The surface covered by this antibody Fv lies on an HTH araC/xylS-type domain-containing protein from Bacillota. It is mostly helical, mixing charged side chains with exposed tyrosines, and includes a short loop bearing a phenylalanine.

Target: MLGEAVYIIQNQYSENLTLDDVARQVFISPYYLSHLFREELGVTFLEYLTRIRMEEAKRLLCDRSLTILDISARVGYEDPSYFSKVFKKNTGVSPNQYRK

Starting antibody: VH: EVQLVESGPALVKPTQTLTLTCSFSGFSLSDKYVGLSWIRQPPGKALEWLALIRVIPSDDYITYSSSLKTRLTISKDTSKSQVVLTMTNMDPVDTATYYCARTDSSVPGSGGAFDLWGRGTLVTVSS VL: QPVLTQPPSASGTPGQRVTISCSGSSSNIGYFYVSWYQQVPGTAPKLLIYGDDGRPSGVPDRFSGSKSATSASLAISGLQSEDEADYYCAAGDISGGNGGVFGGGTKLTVL

Predicted starting complex, target first:
């Protein structure tokens, strides 16, 4: 159950993905899915999604032909300023600093 | 329109393997909210869920009834719009009407509900 | 035995309100949506209620569903003779294959 939900997040993180949307894809209630994330992974759905997006952002930052705007969009953030804030919170440095 | 049709043998001998086919039309299993299940009903008895298949981008999501999982295999043939159930080591207690049923979770709260059913096919297991 | 417990039978007269219970646990009804099915003898089941209390298009509003903790209920108001059928509840279950579990069914007789 949780393994399928994690798999879906790993393949759909770039979309506007919500807890409810994942729960519908695995045919369970969002209450049960939220419970599984908390109890088995120790994080919320949003925290897990952010983790996946930040790992992919780190990988994309190695490609200097991609702008921060491009990377933000590819990992699922419409607002690159918000993306940069989340990235710095998660890694300690801004995306531009990270790619140096 | 939207249809599910079960097909397979009416009679199976004990120990043989049952193969059932669900032919579907009017919808796609490629939809991330759509799944297809097999459900059976012994004569005069309750419904029992057997297996679910749903297509996801890299592989199919498949689940089985925990009590029957060692005997069940579900697969799809997207080119034919078919889903196939195989059940090994049939026994007279497996005599039942076997249904193919769709779940469509595109509406919030509808996940796990079987919104479309085939007419069912009776399988008798007898020597 | 079925994981979800329903009374094996229920009855009422035309115009009355009848309720059918479905008793489960935290491993099924407590975490999963409940759906209800009507089965006229000799036919395939038909979805009656989804998502605890939702009605599909074409299902009269005299059918209603509800859930409390680990139990669910189907209510039929304004009972009609054509409501005579078997009724099944279903829900997902943590311990069983995630595809679902059914109640044992309730035979409704309209007197």
């Amino acid at each position: 159950m949780l393994g399928e939900a994690v798999y879906i997040i790993q393949n759909q993180y770039s979309e506007n993905l919500t807890l409810d949307d994942v729960a519908r894809q695995v045919f369970i209630s969002p209450y049960y899915l939220s419970h599984l994330f908390r109890e088995e992974l120790g994080v919320t759905f949003l925290e897990y999604l952010t983790r996946i997006r930040m790992e992919e952002a780190k990988r994309l930052l190695c490609d200097r032909s991609l702008t921060i705007l491009d990377i933000s969009a590819r990992v699922g953030y419409e607002d690159p300023s918000y993306f940069s804030k989340v990235f710095k919170k998660n890694t300690g440095v801004s995306p531009n600093q990270y790619r140096k | 329109e939207v249809q599910l049709v079960e097909s397979g043998p009416a009679l199976v001998k004990p120990t043989q393997t049952l193969t059932l086919t669900c032919s579907f039309s009017g919808f796609s299993l490629s939809d991330k909210y759509v799944g297809l299940s097999w459900i059976r009903q012994p004569p005069g008895k309750a419904l029992e869920w057997l297996a679910l298949i749903r297509v996801i981008p890299s592989d199919d999501y498949i689940t089985y009834s925990s009590s029957l999982k060692t005997r069940l295999t579900i697969s799809k043939d997207t080119s034919k719009s078919q889903v196939v159930l195989t059940m090994t080591n049939m026994d007279p207690v497996d005599t039942a009407t076997y249904y193919c049923a769709r779940t469509d979770s595109s509406v919030p709260g509808s996940g796990g509900a079987f919104d479309l059913w085939g007419r069912g096919t009776l399988v008798t297991v007898s020597s | 035995q079925p994981v979800l417990t329903q009374p094996p039978s229920a009855s009422g007269t035309p115009g009355q309100r009848v309720t059918i219970s479905c008793s489960g646990s935290s491993s099924n009804i407590g975490y999963f949506y409940v759906s209800w099915y009507q089965q006229v003898p000799g036919t395939a089941p038909k979805l009656l209620i989804y998502g605890d209390d939702g009605r599909p298009s074409g299902v009269p509003d005299r059918f209603s569903g509800s859930k409390s903790a680990t139990s669910a209920s189907l209510a039929i108001s304004g009972l009609q003779s054509e409501d005579e059928a078997d009724y099944y509840c279903a829900a997902g279950d943590i311990s069983g294959g995630n595809g679902g579990v059914f109640g044992g069914g309730t035979k409704l007789t309209v007197l």

Every structure and verdict on binding here is predicted, not measured. Antibody residues are marked heavy or light and numbered sequentially along each chain; unmarked residues belong to the target. Each mutant is built on, and compared with, the best design so far: the incumbent.

Problem: Heavy Thr103 rests on Phe27, the heavy Ser106 backbone hydrogen-bonds to Arg24, and heavy Val107 grazes that arginine. What does heavy Thr103Ser + Ser106Trp + Val107Tyr do?

Solution: It is expected to reduce affinity. No reliable pose emerges, perhaps because two adjacent aromatics are too bulky beside Arg24.

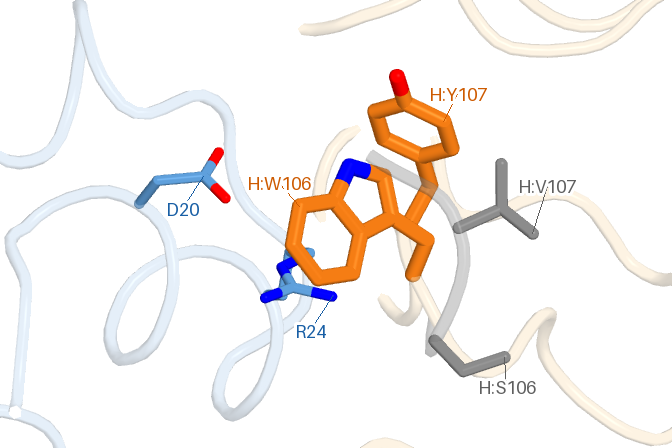
Heavy Ser106Trp + Val107Tyr overlaid on the incumbent's pose near Asp20 and Arg24, with old side chains gray, new ones orange and target residues blue. Here and below, any dashes link polar atoms that lie close in one sampled model; the description keeps to bonds found in a majority of the models.

Problem: Heavy Arg54 forms a salt bridge with Glu4, heavy Tyr61 hydrogen-bonds to it, and heavy Ser105 contacts Arg24 and Phe27. How does heavy Arg54Leu + Tyr61His + Ser105Tyr fare?

Solution: This mutant is less likely to bind, by the model, and cannot be placed with confidence. Altering both partners of Glu4 may be costly, as may crowding the serine's site.

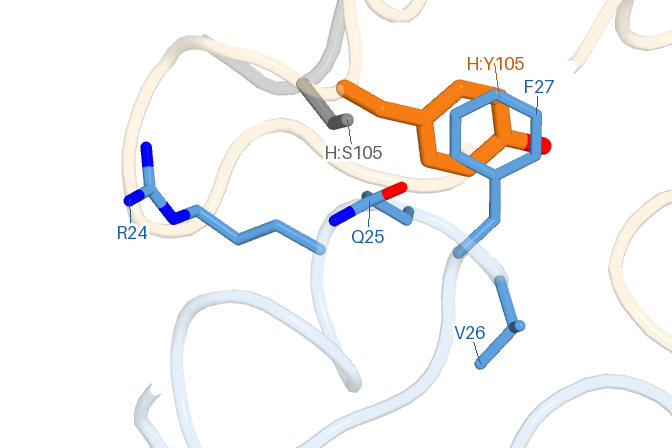
Heavy Ser105Tyr overlaid on the incumbent's pose, beside Arg24 through Phe27.

Problem: Light Ile94 leans on target Tyr32. What follows from light Ile94Pro?

Solution: Predicted affinity is about the same, and the incumbent stays. Proline makes no lasting contact, suggesting that the isoleucine's packing contributes little.

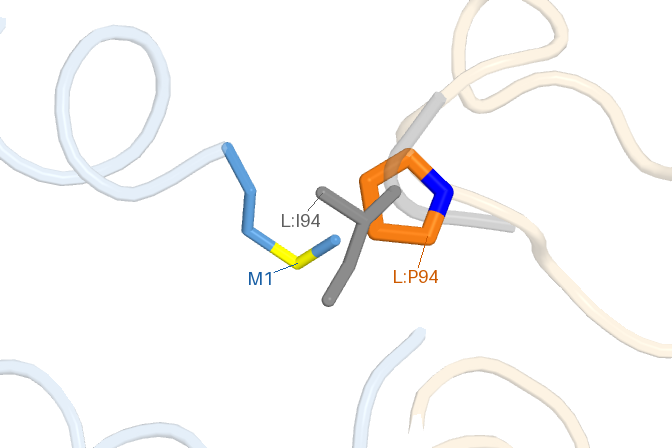
Light Ile94Pro near Met1, with the incumbent overlaid on the mutant's pose.

Problem: Heavy Tyr33 hydrogen-bonds to Asp21, the heavy Ser106 backbone to Arg24, and light Tyr31 to His35. What about heavy Tyr33Phe + heavy Ser106Gly + light Tyr31His?

Solution: The model finds binding less likely and offers no dependable pose. Losing two tyrosine hydroxyls could matter, and glycine could loosen the loop.

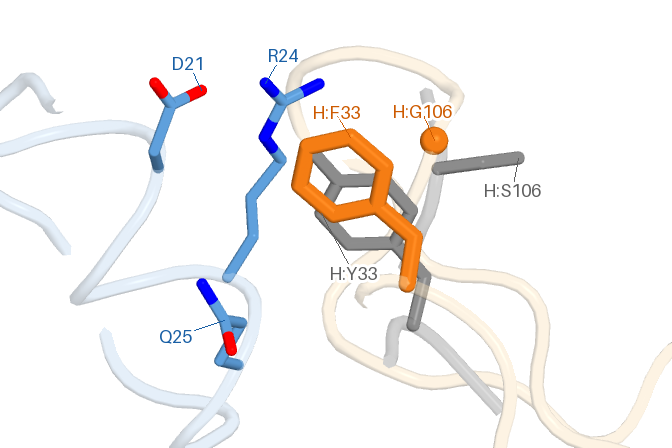
Heavy Tyr33Phe + Ser106Gly with Asp21, Arg24 and Gln25.

Problem: Light Tyr31 lies against Tyr32 and His35, while heavy Val107 brushes Arg24 and light Asn98 brushes Met1. Where does heavy Val107Ile + light Tyr31His + light Asn98Gly lead?

Solution: Reduced affinity is expected, again without a trustworthy pose. Light Tyr31His, shared with the previous mutant, is a suspect, though neither mutant isolates it.

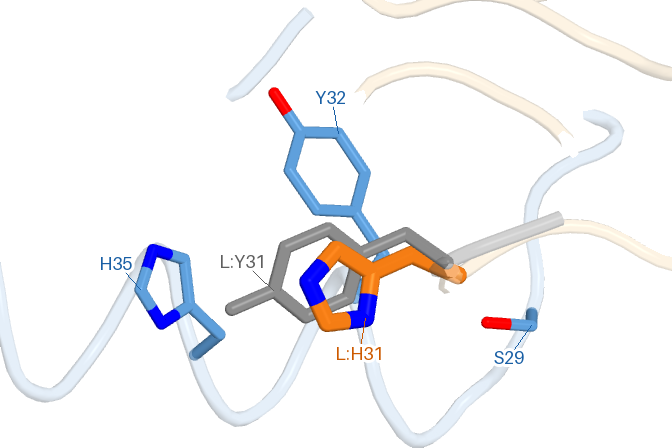
Light Tyr31His overlaid on the incumbent's pose near Ser29, Tyr32 and His35.

Problem: Heavy Pro57, in CDR-H2, has no stable contact with the target. What comes of heavy Pro57Val?

Solution: It is expected to enhance affinity greatly, and the mutant becomes the incumbent. Valine packs against Tyr7, Ile8 and Asn11. Heavy Ile56 shifts from Tyr7 to Glu4 and Ile8, heavy Asp59 gains a hydrogen bond to Tyr7 as heavy Ser58 loses one, and heavy Arg54 releases the Gln25 backbone. The branched hydrocarbon probably suits this helix face, and removing proline may let the loop settle onto it.

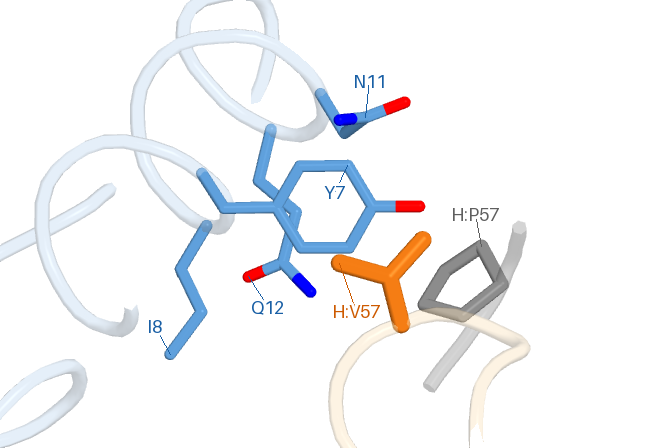
Heavy Pro57Val beside Tyr7, Ile8, Asn11 and Gln12.

Problem: Light Phe32 sits against Ile28 and Tyr32. How does light Phe32Trp compare?

Solution: Binding is less likely, by the model. Tryptophan keeps Ile28 but trades Tyr32 for Phe27, so the larger ring may not fit the same niche.

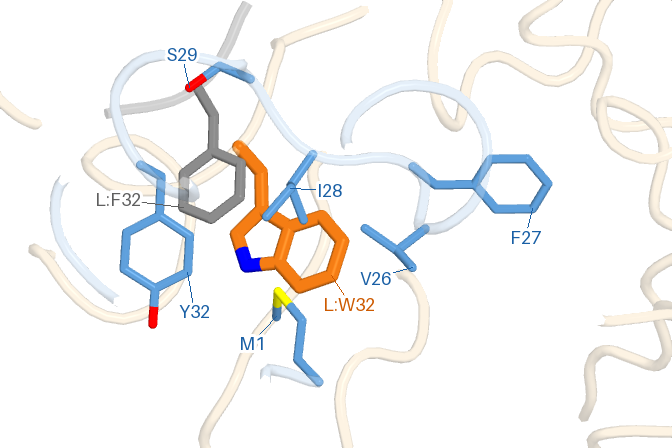
Light Phe32Trp with Met1, Val26 through Ser29, and Tyr32.

Problem: Heavy Thr103, in CDR-H3, touches Phe27. What is the effect of heavy Thr103Ile?

Solution: Expected affinity hardly moves, so the mutation is not kept. Isoleucine also meets Phe27, and heavy Ser105 adds a backbone hydrogen bond to Arg24. Either branched side chain seems adequate.

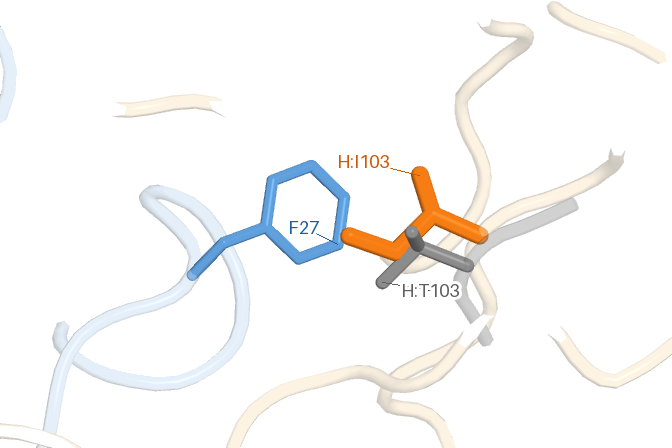
Heavy Thr103Ile next to Phe27.

Problem: Heavy Val57 covers Tyr7, Ile8 and Asn11, heavy Val107 skims Arg24, and light Phe32 meets Ile28 and Tyr32. What happens with heavy Val57Ala + heavy Val107Asp + light Phe32Val?

Solution: Together they are expected to reduce affinity. Alanine retains only Asn11, aspartate still skims Arg24, and light Val32 has no steady partner. Lost packing is a plausible cause, despite some new contacts by neighbors.

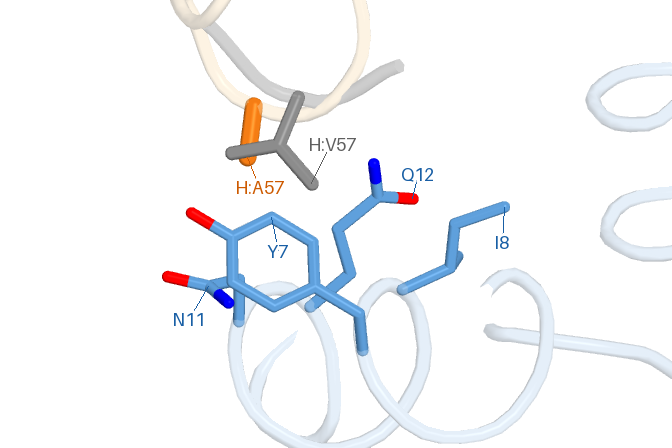
Heavy Val57Ala with Tyr7, Ile8, Asn11 and Gln12.

Problem: Heavy Lys32 lies on Gln25, heavy Val57 on the Tyr7 helix, and heavy Gly112 just reaches Phe27. How does heavy Lys32Gln + Val57Leu + Gly112Val perform?

Solution: By the model, it is less likely to bind. Glutamine keeps Gln25, leucine adds Gln12 and the new valine presses on Phe27, while light Asn98 loses Met1. These contacts do not clearly explain the decline.

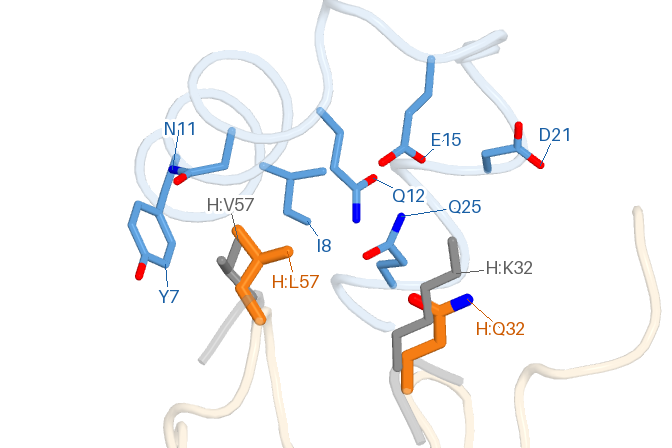
Heavy Val57Leu + Lys32Gln amid Tyr7, Ile8, Asn11, Gln12, Glu15 and Gln25.

Problem: Heavy Lys32 touches Gln25, heavy Pro108 grazes Asp20 and Arg24, and light Ile94 contacts Tyr32. What does heavy Lys32Pro + heavy Pro108Glu + light Ile94Gly bring?

Solution: Affinity is expected to fall. The new proline keeps Gln25, but glutamate lands near Asp20 and glycine gives up Tyr32. Repulsion between the two acids may contribute, alongside lost packing.

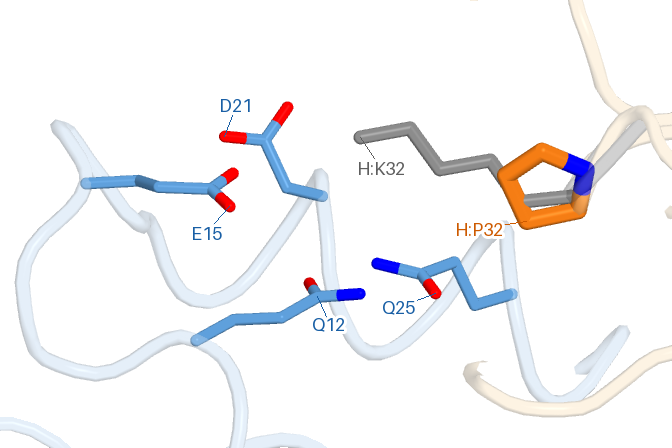
Heavy Lys32Pro with Gln12, Glu15, Asp21 and Gln25.

Problem: Heavy Val57 spans Tyr7, Ile8 and Asn11. What does heavy Val57Ala do alone?

Solution: The single mutation is expected to reduce affinity. Alanine reaches only Asn11, and heavy Ile56 swaps Glu4 for Tyr7. Valine's benefit therefore seems to involve its side chain, beyond simply removing proline.

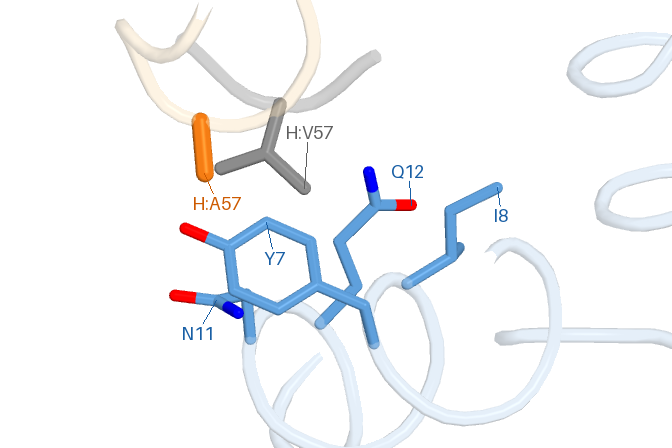
Heavy Val57Ala facing Tyr7, Ile8, Asn11 and Gln12.

Problem: Heavy Arg54 pairs its charge with Glu4 and lies against Phe27. How does heavy Arg54Tyr turn out?

Solution: The mutant is more likely to bind, by the model, and takes over as incumbent. Tyrosine hydrogen-bonds to Glu4 and keeps Phe27, which light Asn98 now also touches, though heavy Val57 loses Ile8. A ring tipped with a hydroxyl may serve this aromatic and acidic pair better than a flexible cation.

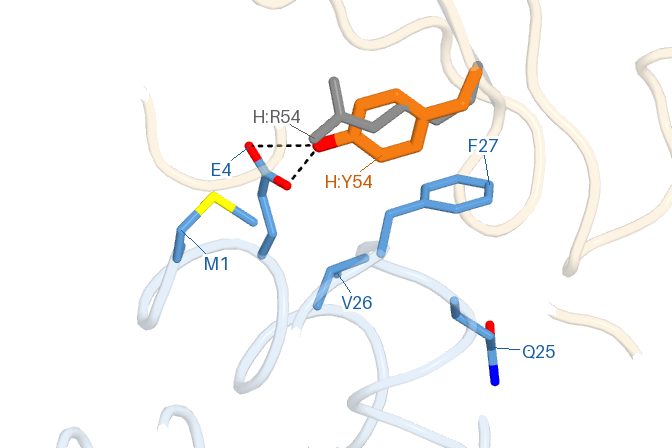
Heavy Arg54Tyr with Met1, Glu4 and Gln25 through Phe27.

Problem: Heavy Val55 has no steady target partner, heavy Val107 brushes Arg24, and light Phe32 rests on Ile28 and Tyr32. What results from heavy Val55Tyr + heavy Val107Pro + light Phe32Asn?

Solution: The combination is expected to enhance affinity, and all three mutations enter the incumbent. The tyrosine makes no lasting contact, proline skims Arg24, and asparagine only grazes Ser29 and Tyr32. Elsewhere, heavy Leu52 gains packing on Phe27, heavy Tyr54 on Glu4, and heavy Ser58 hydrogen-bonds to Tyr7. The benefit may be indirect, through loop shape, and no single mutation can claim it.

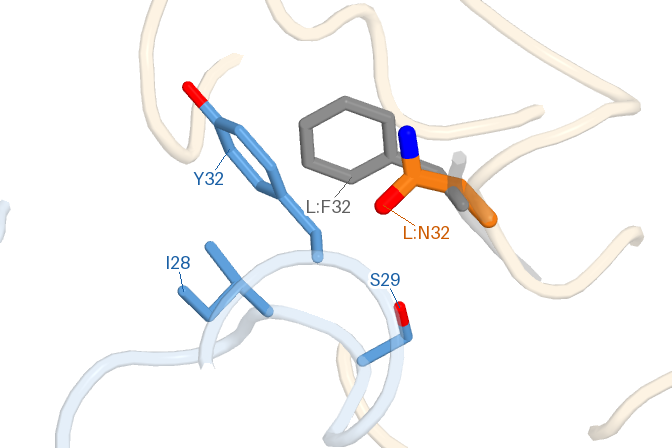
Light Phe32Asn beside Ile28, Ser29 and Tyr32.

Problem: Light Tyr31 nestles against target Tyr31, Tyr32 and His35, hydrogen-bonding to His35 and, through its backbone, to Ser29. What about light Tyr31Arg?

Solution: The model makes this mutant far less likely to bind, and no credible pose remains. Arginine probably cannot replace a flat ring that both packs into this aromatic cluster and hydrogen-bonds there.

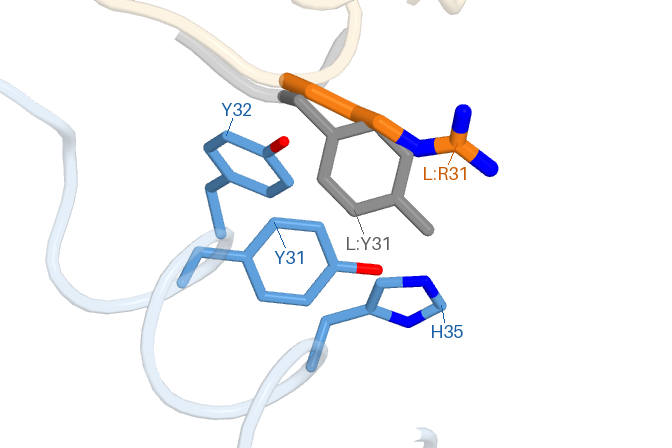
Light Tyr31Arg overlaid on the incumbent's pose near target Tyr31, Tyr32 and His35.

Problem: Heavy Tyr54 engages Glu4 and Phe27, heavy Tyr55 lacks a stable contact, and light Asn32 skims Ser29 and Tyr32. Where does heavy Tyr54Gln + heavy Tyr55Val + light Asn32Phe land?

Solution: Lower affinity is expected. Glutamine keeps Phe27 but bonds to the Gln25 backbone instead of Glu4, while phenylalanine regains Ile28 and Tyr32. Releasing Glu4 may hurt, but so may undoing two mutations from the accepted trio.

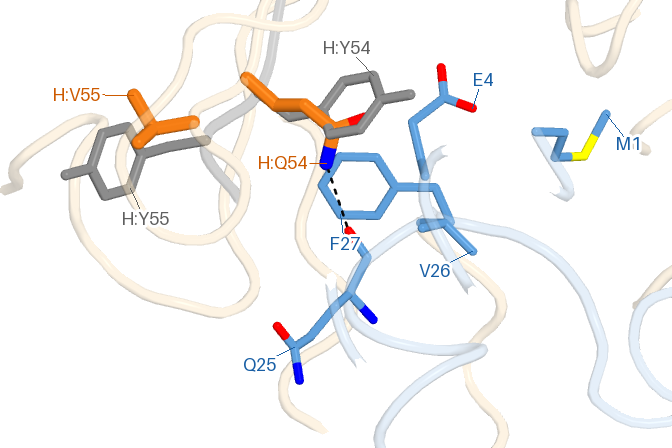
Heavy Tyr54Gln + Tyr55Val with Met1, Glu4 and Gln25 through Phe27.

Problem: Heavy Tyr33 hydrogen-bonds to Asp21, light Tyr33 covers Ser29 and Pro30, and light Asn98 contacts Met1, Phe27 and the Val26 backbone. How does heavy Tyr33Phe + light Tyr33His + light Asn98Arg fare?

Solution: It is less likely to bind, by the model. Arginine adds Ile28 and a salt bridge to Glu4, but phenylalanine loses Asp21, histidine loses Pro30, and heavy Ser58 drops its bond to Tyr7. Those losses may outweigh the new charge pair.

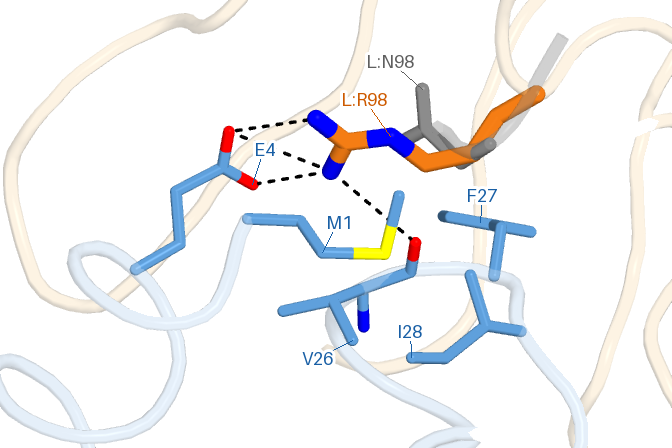
Light Asn98Arg with Met1, Glu4 and Val26 through Ile28.

The best design overall carries heavy Arg54Tyr + Val55Tyr + Pro57Val + Val107Pro and light Phe32Asn. By the model, it is far more likely to bind than the starting antibody, and its interface is confidently predicted.

Final antibody: VH: EVQLVESGPALVKPTQTLTLTCSFSGFSLSDKYVGLSWIRQPPGKALEWLALIYYIVSDDYITYSSSLKTRLTISKDTSKSQVVLTMTNMDPVDTATYYCARTDSSPPGSGGAFDLWGRGTLVTVSS VL: QPVLTQPPSASGTPGQRVTISCSGSSSNIGYNYVSWYQQVPGTAPKLLIYGDDGRPSGVPDRFSGSKSATSASLAISGLQSEDEADYYCAAGDISGGNGGVFGGGTKLTVL

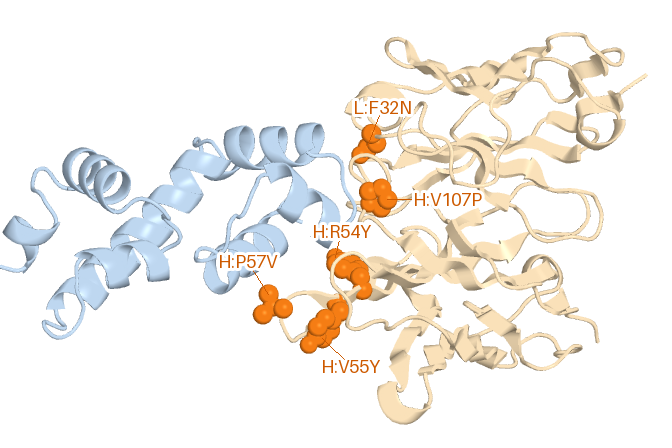
The whole final complex, with the target pale blue, the antibody pale orange and side chains that differ from the start as orange spheres.

On this target, the predictions favor three side chains most clearly, each supported by a single mutation. Heavy 57 wants a compact, branched hydrophobe against the Tyr7 helix, with valine preferred to proline or alanine. Heavy 54 wants a tyrosine, offering a ring to Phe27 and a hydroxyl to Glu4. Light 31 wants its tyrosine among target Tyr31, Tyr32 and His35.

Combined mutations give weaker support for keeping the heavy Tyr33 hydroxyl at Asp21, small serines at heavy 105 and 106 beside Arg24, and heavy Tyr55, heavy Pro107 and light Asn32 as a set. Heavy 103 tolerates isoleucine, and light 94 proline. The predictions argue against arginine at light 31 and tryptophan at light 32 and, more tentatively, against bulky aromatics in CDR-H3 near Arg24 or an acid beside Asp20.